The target was a STAS domain-containing protein from Cerasicoccus.

Target sequence: MSTEHFTVQDLENGRLILLQGQLHAAACGSMNDDLLAVCEETDGPVTFDLGGVSFVASSFLRTVLTVNRAKARDAGFAIINVQPEVKKVFKMAGLWDALGMSKTN

Starting nanobody, numbered sequentially along the chain: QVQLQESGGGLVQPGGSLRLSCIASGRTLSSFSVGWFRQVPGKERTFVSGIFWSDGLTYYVNSVKGRFTISRDRAKNTVYLQMNSLKPEDTAVYYCAAVDDETYHEYWGQGTQVTVSS

Computed backbone of the complex, before any changes:
Amino acid sequence: MSTEHFTVQDLENGRLILLQGQLHAAACGSMNDDLLAVCEETDGPVTFDLGGVSFVASSFLRTVLTVNRAKARDAGFAIINVQPEVKKVFKMAGLWDALGMSKTN
Amino acid sequence: QVQLQESGGGLVQPGGSLRLSCIASGRTLSSFSVGWFRQVPGKERTFVSGIFWSDGLTYYVNSVKGRFTISRDRAKNTVYLQMNSLKPEDTAVYYCAAVDDETYHEYWGQGTQVTVSS
Repeated sequence: MSTEHFTVQDLENGRLILLQGQLHAAACGSMNDDLLAVCEETDGPVTFDLGGVSFVASSFLRTVLTVNRAKARDAGFAIINVQPEVKKVFKMAGLWDALGMSKTN
Repeated sequence: QVQLQESGGGLVQPGGSLRLSCIASGRTLSSFSVGWFRQVPGKERTFVSGIFWSDGLTYYVNSVKGRFTISRDRAKNTVYLQMNSLKPEDTAVYYCAAVDDETYHEYWGQGTQVTVSS
């Protein structure tokens, strides 16, 4: 599945979701629903790759939290390749720590 | 402009409880994420708990899950942190912070001391 802001790659175990662009509030409307749907239909772990993402709106942060609650305890959820400016947003909102992203390994 | 005032800190024994309050003035919090951070002298301020004001969605650092509860009172423009089963490691200055959901401009309170000691 591919949209303007993300591509889904099937892995042997789970899925990698490659996000890109500036995820402003206007962009996040249908994108967030599509992300939730992809995550709900995935039996294995889900990884968000934010390497192509230069900005995120707060509605995206809420979607990340929702996915984490659904996936992290059972199948697994991870976020990788977060750019410095987006990391600052995650930290200011407290999600960097709440999602356990301050831990090594 | 948003102005935040914390209250409710104090000295408690291990296993005790405290309830922190953060009253906001100047603007409504409808477009804000509000949270609690804490700081031990000589260390960086660290996240404790947050709430998205618009829908009430809450989140916590793992070390406080099950012990701390964040909540909001929309009518009083106030955020609370109920702190139960307190441990000496919870000793810190607790800060309330509000972050605008669109601009990410930060507003901080002055802090309230929480001391957990026998």

The structures and binding effects described here, however plausible, were computed rather than measured.

When the binder's phenylalanine 52 was changed to leucine, predicted binding went down. Phe52, in CDR2, had rested against the target's Arg62, and an aromatic face suits arginine's flat, charged tip. The variant could not be placed with confidence, so the lost ring was only a possible explanation.

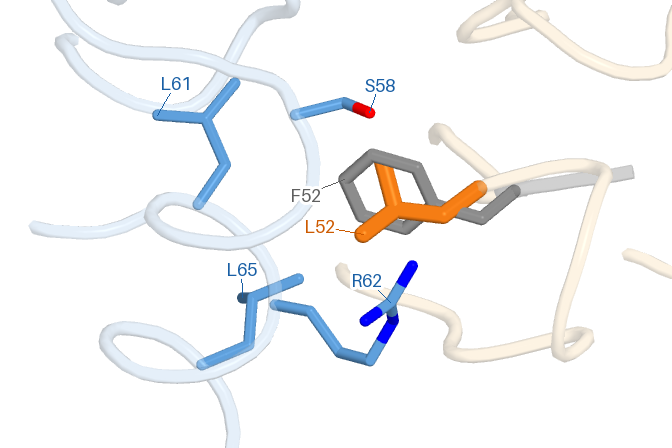
Phenylalanine 52 to leucine near the target's Ser58, Leu61, Arg62 and Leu65, with the old side chain gray, the new one orange and target residues blue. In every panel, a dashed line is a polar contact in that particular model; a bond that most other predictions lack is treated as absent in the text.

The variant carrying leucine 57 to valine was predicted to bind more loosely. Leu57, also in CDR2, had lain across Arg62, Leu65 and Arg69 on a target helix. Valine only grazed the latter two and was probably too short to cover them.

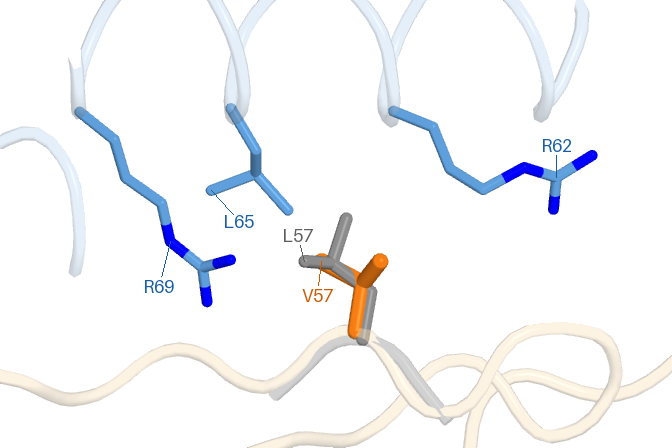
Leucine 57 to valine, with the target's Arg62, Leu65 and Arg69.

With aspartate 55 to arginine, the binder appeared far weaker in the prediction. This CDR2 aspartate had formed a salt bridge with the target's Arg62. No reliable pose emerged, but trading that attraction for two neighboring positive charges was a likely cause.

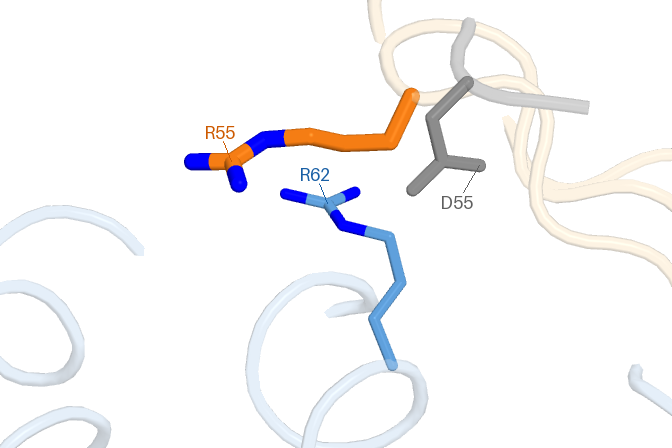
Aspartate 55 to arginine, with the target's Arg62.

Leucine 57 to tryptophan had a strongly unfavorable effect on computed binding. Leucine's contacts with the target helix gave way to an uncertain pose. The double ring may have been too bulky for this site.

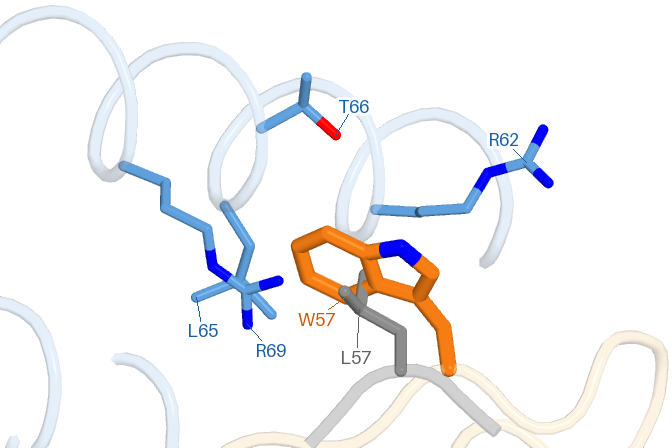
Leucine 57 to tryptophan, with the target's Arg62, Leu65, Thr66 and Arg69.

Changing glutamate 102 to tryptophan in CDR3 lowered predicted binding. The glutamate had only brushed the target's Phe55, whereas tryptophan settled against its Ala25. That added contact did not explain the decline.

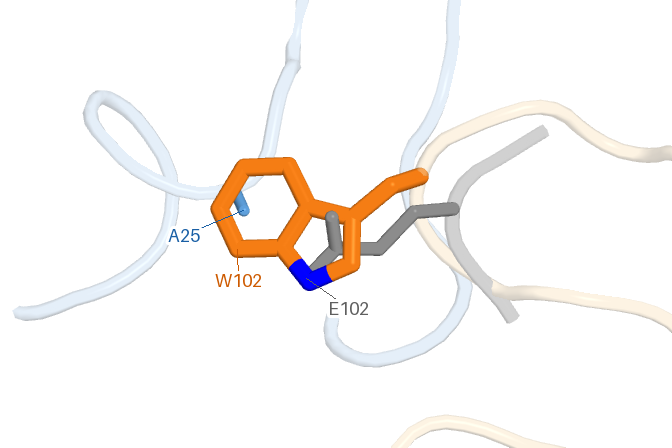
Glutamate 102 to tryptophan, with the target's Ala25.

The sequence containing valine 99 to leucine was predicted to bind more tightly and became the parent, the design on which further swaps were made. In CDR3, valine had touched the target's Met92, while leucine reached Ala93 as well. Its extra length probably covered more of this nonpolar patch.

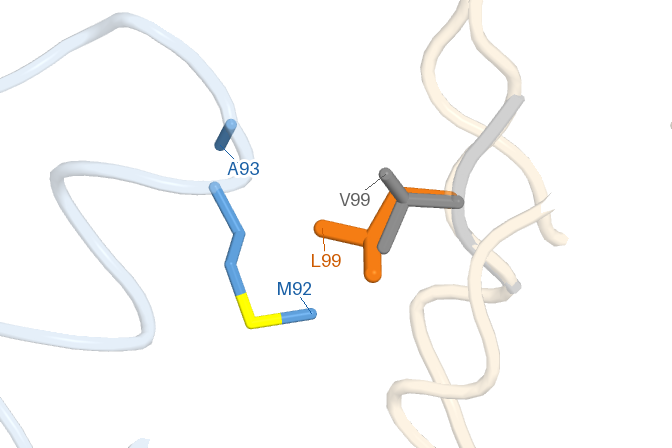
Valine 99 to leucine, with the target's Met92 and Ala93.

With threonine 58 to serine, tyrosine 59 to aspartate and aspartate 101 to asparagine together, the modelled binder held less tightly. In CDR2, Thr58's backbone hydrogen bond to the target's Arg69 disappeared. Neighboring Tyr59 had covered the target's Leu65, Ala93, Gly94, Leu95 and Ala98 and hydrogen-bonded to the Ala93 backbone, whereas aspartate, poorly suited to a nonpolar surface, hardly made contact. In CDR3, Asn101 left the target's Ser58 and skimmed its Phe55 and Val89. The whole pose shifted, and no single swap could be blamed.

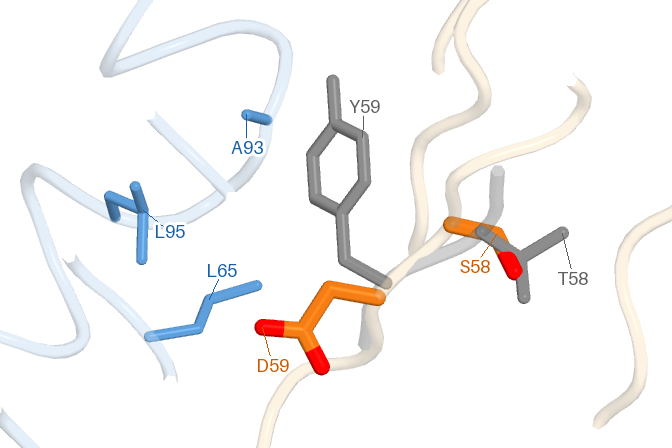
Tyrosine 59 to aspartate and threonine 58 to serine, with the target's Leu65, Ala93 and Leu95 and the old binder laid onto the new pose.

Tyrosine 59 to arginine was unfavorable for predicted binding. Arginine still touched the target's Leu65 and Ala93 and kept the backbone hydrogen bond, but gave up Gly94, Leu95 and Ala98. The binder's Leu99 also slipped from the target's Ala93 toward Val89. A slender, charged chain apparently could not replace the ring's broad face.

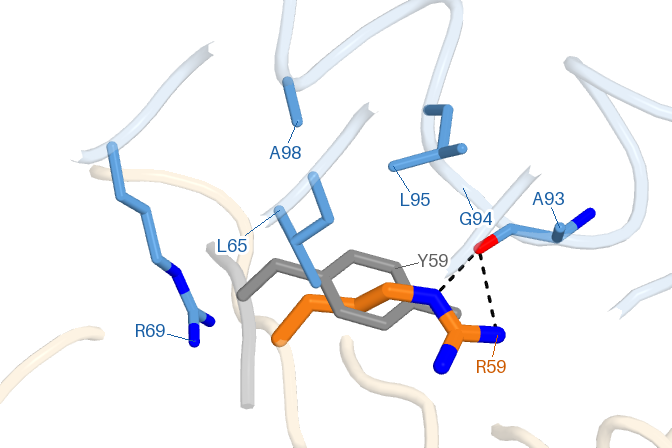
Tyrosine 59 to arginine, with the target's Leu65, Ala93, Gly94, Leu95 and Ala98.

When glutamate 106 in CDR3 became valine, computed binding fell. Both side chains leaned on the target's Met92, so the contacts offered no clear reason. Short, branched valine may have fitted the methionine less well.

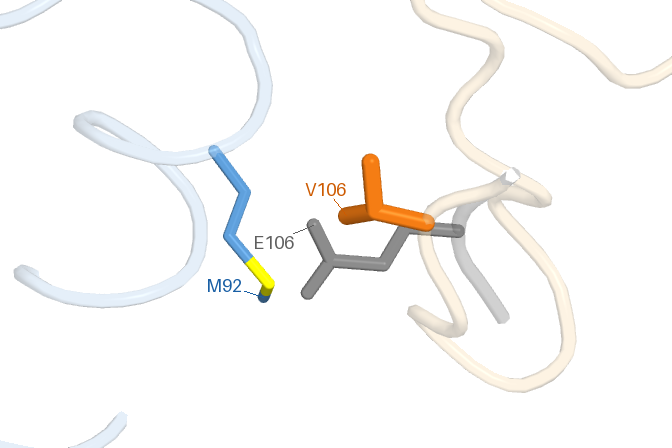
Glutamate 106 to valine, with the target's Met92.

The variant with glutamate 106 to leucine was expected to bind more tightly and took over as the parent. The target partner was still Met92. Leucine plausibly kept much of glutamate's reach while offering an uncharged, greasy surface, a combination valine lacked.

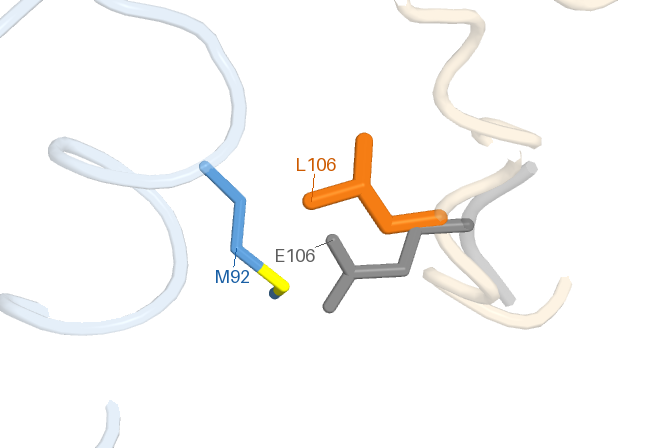
Glutamate 106 to leucine, with the target's Met92.

With phenylalanine 52 to leucine, now on this parent, the binder appeared to bind less tightly in the model. Both residues contacted the target's Arg62 and Leu65. Two predicted losses from the same swap suggested that the ring itself mattered, perhaps by stacking against the arginine.

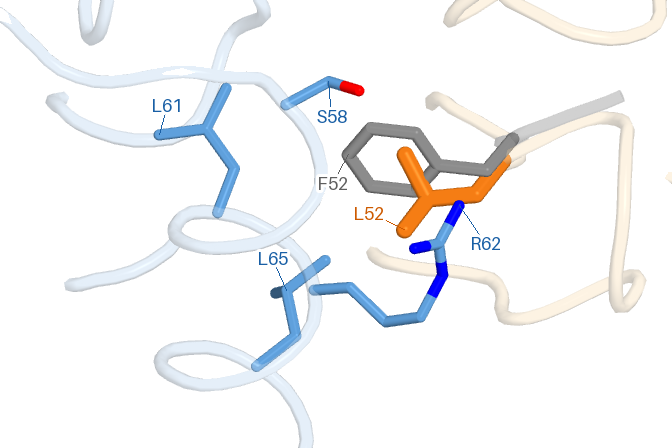
Phenylalanine 52 to leucine, with the target's Ser58, Leu61, Arg62 and Leu65.

Leucine 99 to isoleucine counted against predicted binding. Isoleucine kept the target's Met92 but lost Ala93, and the binder's Leu106 came away from Met92. Like the original valine, isoleucine branches next to the backbone, so shape seemed to matter here more than greasiness.

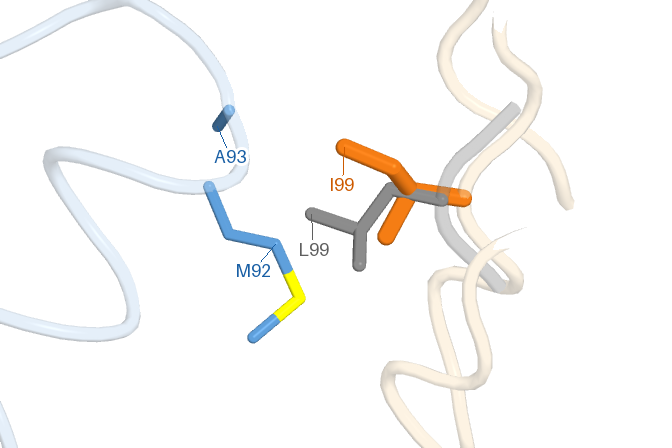
Leucine 99 to isoleucine, with the target's Met92 and Ala93.

When leucine 57 to threonine, tyrosine 104 to asparagine and leucine 106 to tyrosine were combined, predicted binding dropped. Thr57 barely reached the target helix, much like valine earlier. In CDR3, Tyr104 had contacted the target's Phe55, Val89 and Met92 and hydrogen-bonded to the backbone of Val56 and Ser58. Asparagine retained only Phe55 and Val89, while Tyr106 stayed on Met92. Reduced nonpolar coverage was a plausible cause, though the swaps' effects could not be separated.

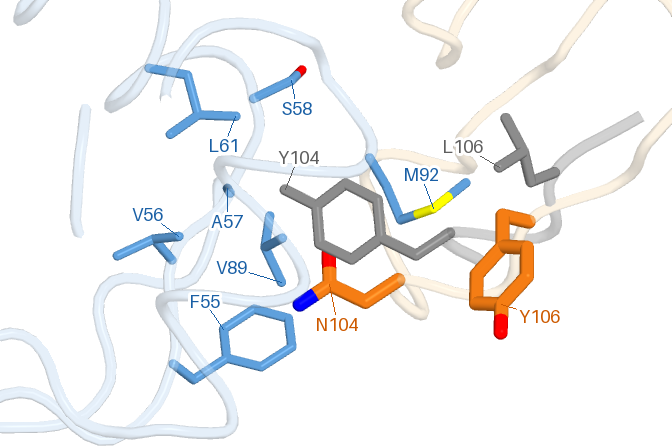
Tyrosine 104 to asparagine and leucine 106 to tyrosine, with the target's Phe55, Val56, Ser58, Val89 and Met92.

The sequence combining serine 33 to isoleucine, serine 54 to aspartate and leucine 57 to phenylalanine was predicted to bind more tightly, and all three swaps passed into the new parent. In CDR1, Ile33 lightly touched the target's Ser58, Leu61 and Ala93, where serine had made no lasting contact. In CDR2, Asp54 turned a glancing contact with the target's Arg62 into a salt bridge alongside that of the binder's Asp55. Phe57 kept leucine's three partners, offering them a flat ring smaller than tryptophan's. Any of these could have contributed.

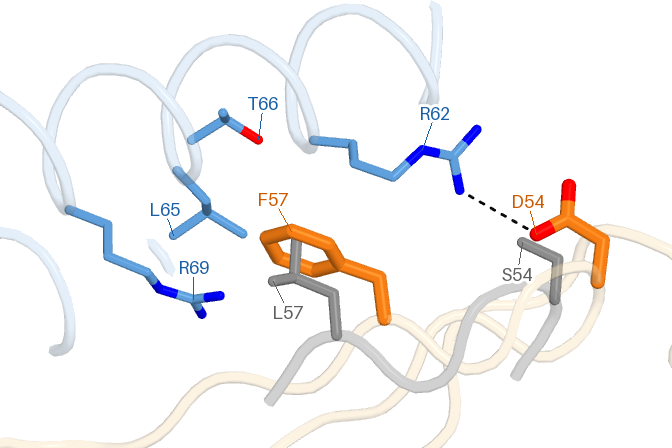
Leucine 57 to phenylalanine and serine 54 to aspartate, with the target's Arg62, Leu65, Thr66 and Arg69.

With tyrosine 59 to valine, modelled binding was far weaker. Valine touched only the target's Leu65, giving up Ala93, Leu95 and the backbone hydrogen bond. The binder's framework residue Phe47 also lost its hold on the target's Asp97 and Ala98, so the damage seemed to spread beyond the swap.

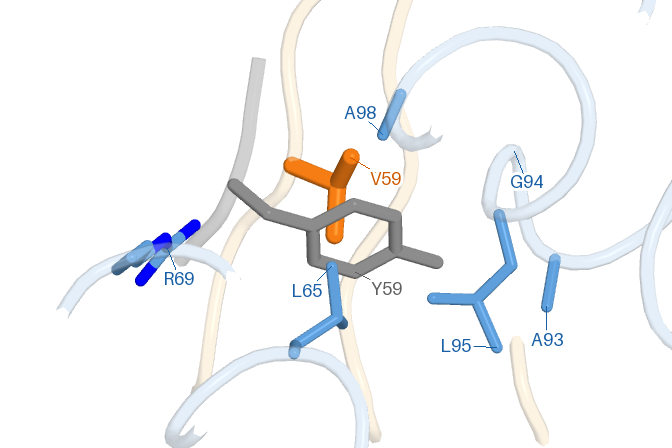
Tyrosine 59 to valine, with the target's Leu65, Ala93, Leu95 and Ala98.

Tyrosine 59 to leucine proved strongly unfavorable for predicted binding. Leucine too reached only the target's Leu65, with the same losses at the binder's Phe47. Arginine, which preserved the hydrogen bond, had cost less on an earlier parent, suggesting that this position needed reach and a donor as well as nonpolar surface.

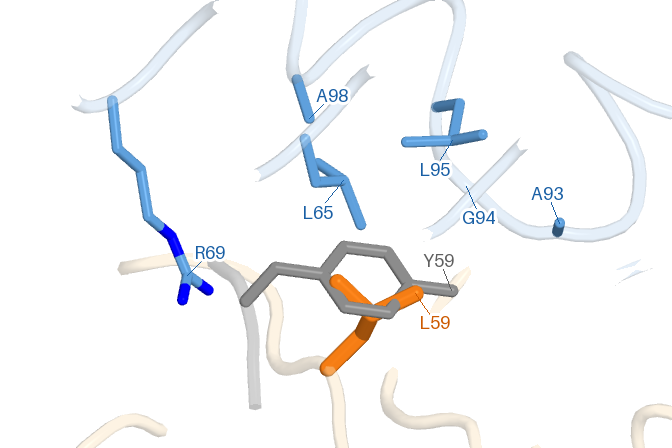
Tyrosine 59 to leucine, with the target's Leu65, Ala93, Leu95 and Ala98.

When tyrosine 104 became isoleucine, predicted binding stayed about level, and the parent was kept. Isoleucine maintained contact with the target's Phe55, Val89 and Met92 but lost both backbone hydrogen bonds. The binder's Asp101 gained one to the backbone of the target's Ser58. Either that compensated, or nonpolar packing was tyrosine's main contribution.

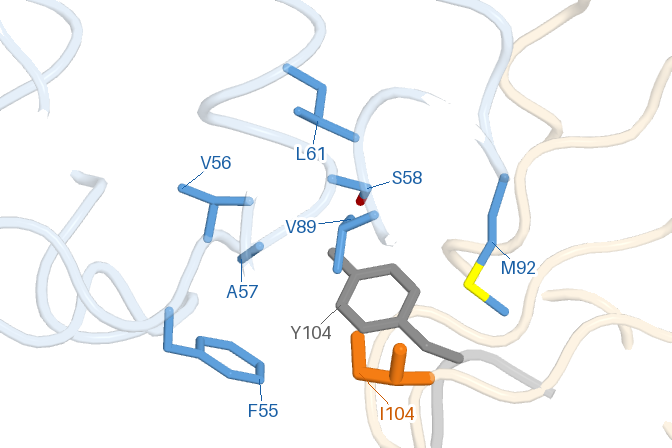
Tyrosine 104 to isoleucine, with the target's Phe55, Val56, Ser58, Val89 and Met92.

The variant carrying phenylalanine 57 to isoleucine was computed to bind more loosely. Isoleucine kept the target's Arg62 but lost Leu65 and Arg69, and the binder's Asp54 lost its salt bridge. As with valine and threonine, branching near the backbone probably limited coverage of the helix. This supported phenylalanine over isoleucine without showing that it had driven the earlier gain.

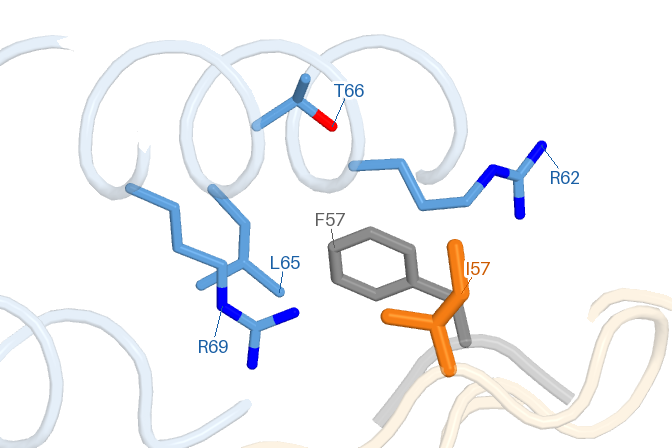
Phenylalanine 57 to isoleucine, with the target's Arg62, Leu65, Thr66 and Arg69.

The best design overall thus carried serine 33 to isoleucine, serine 54 to aspartate, leucine 57 to phenylalanine, valine 99 to leucine and glutamate 106 to leucine. It was predicted to bind far better than the starting nanobody, with a confidently modelled interface.

Final sequence: QVQLQESGGGLVQPGGSLRLSCIASGRTLSSFIVGWFRQVPGKERTFVSGIFWDDGFTYYVNSVKGRFTISRDRAKNTVYLQMNSLKPEDTAVYYCAALDDETYHLYWGQGTQVTVSS

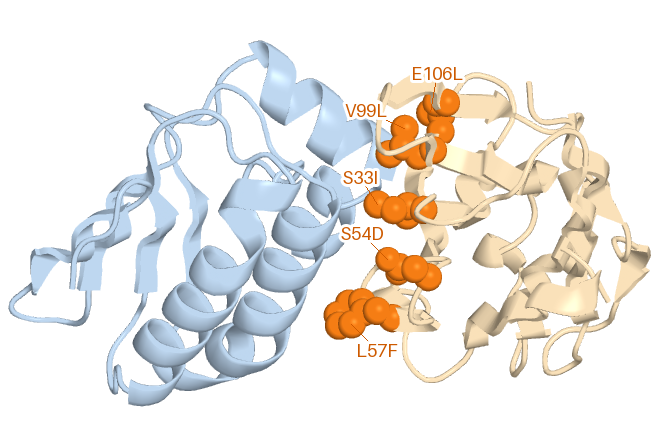
The final complex, with the target pale blue, the binder pale orange and side chains that differ from the start as orange spheres.

Along the target helix bearing Arg62, Leu65 and Arg69, the predictions favored acids and single aromatic rings in CDR2: aspartate at 55, phenylalanine at 52, and leucine or phenylalanine at 57. Asp54 and Ile33 belonged to the best design but were never tested alone. Tyr59 tolerated none of the replacements tried, apparently because it both covered the target's Leu65, Ala93 and Leu95 and donated a backbone hydrogen bond. Nearby, the binder's Phe47 and Thr58 backbone engaged the target's Asp97 and Arg69, respectively.

Around the target's Met92, the predictions favored nonpolar CDR3 side chains with enough reach: leucine at 99 and 106, and tyrosine or isoleucine at 104. They argued against a positive charge at 55, tryptophan at 57 or 102, and side chains branching next to the backbone at 57, 59, 99 or 106.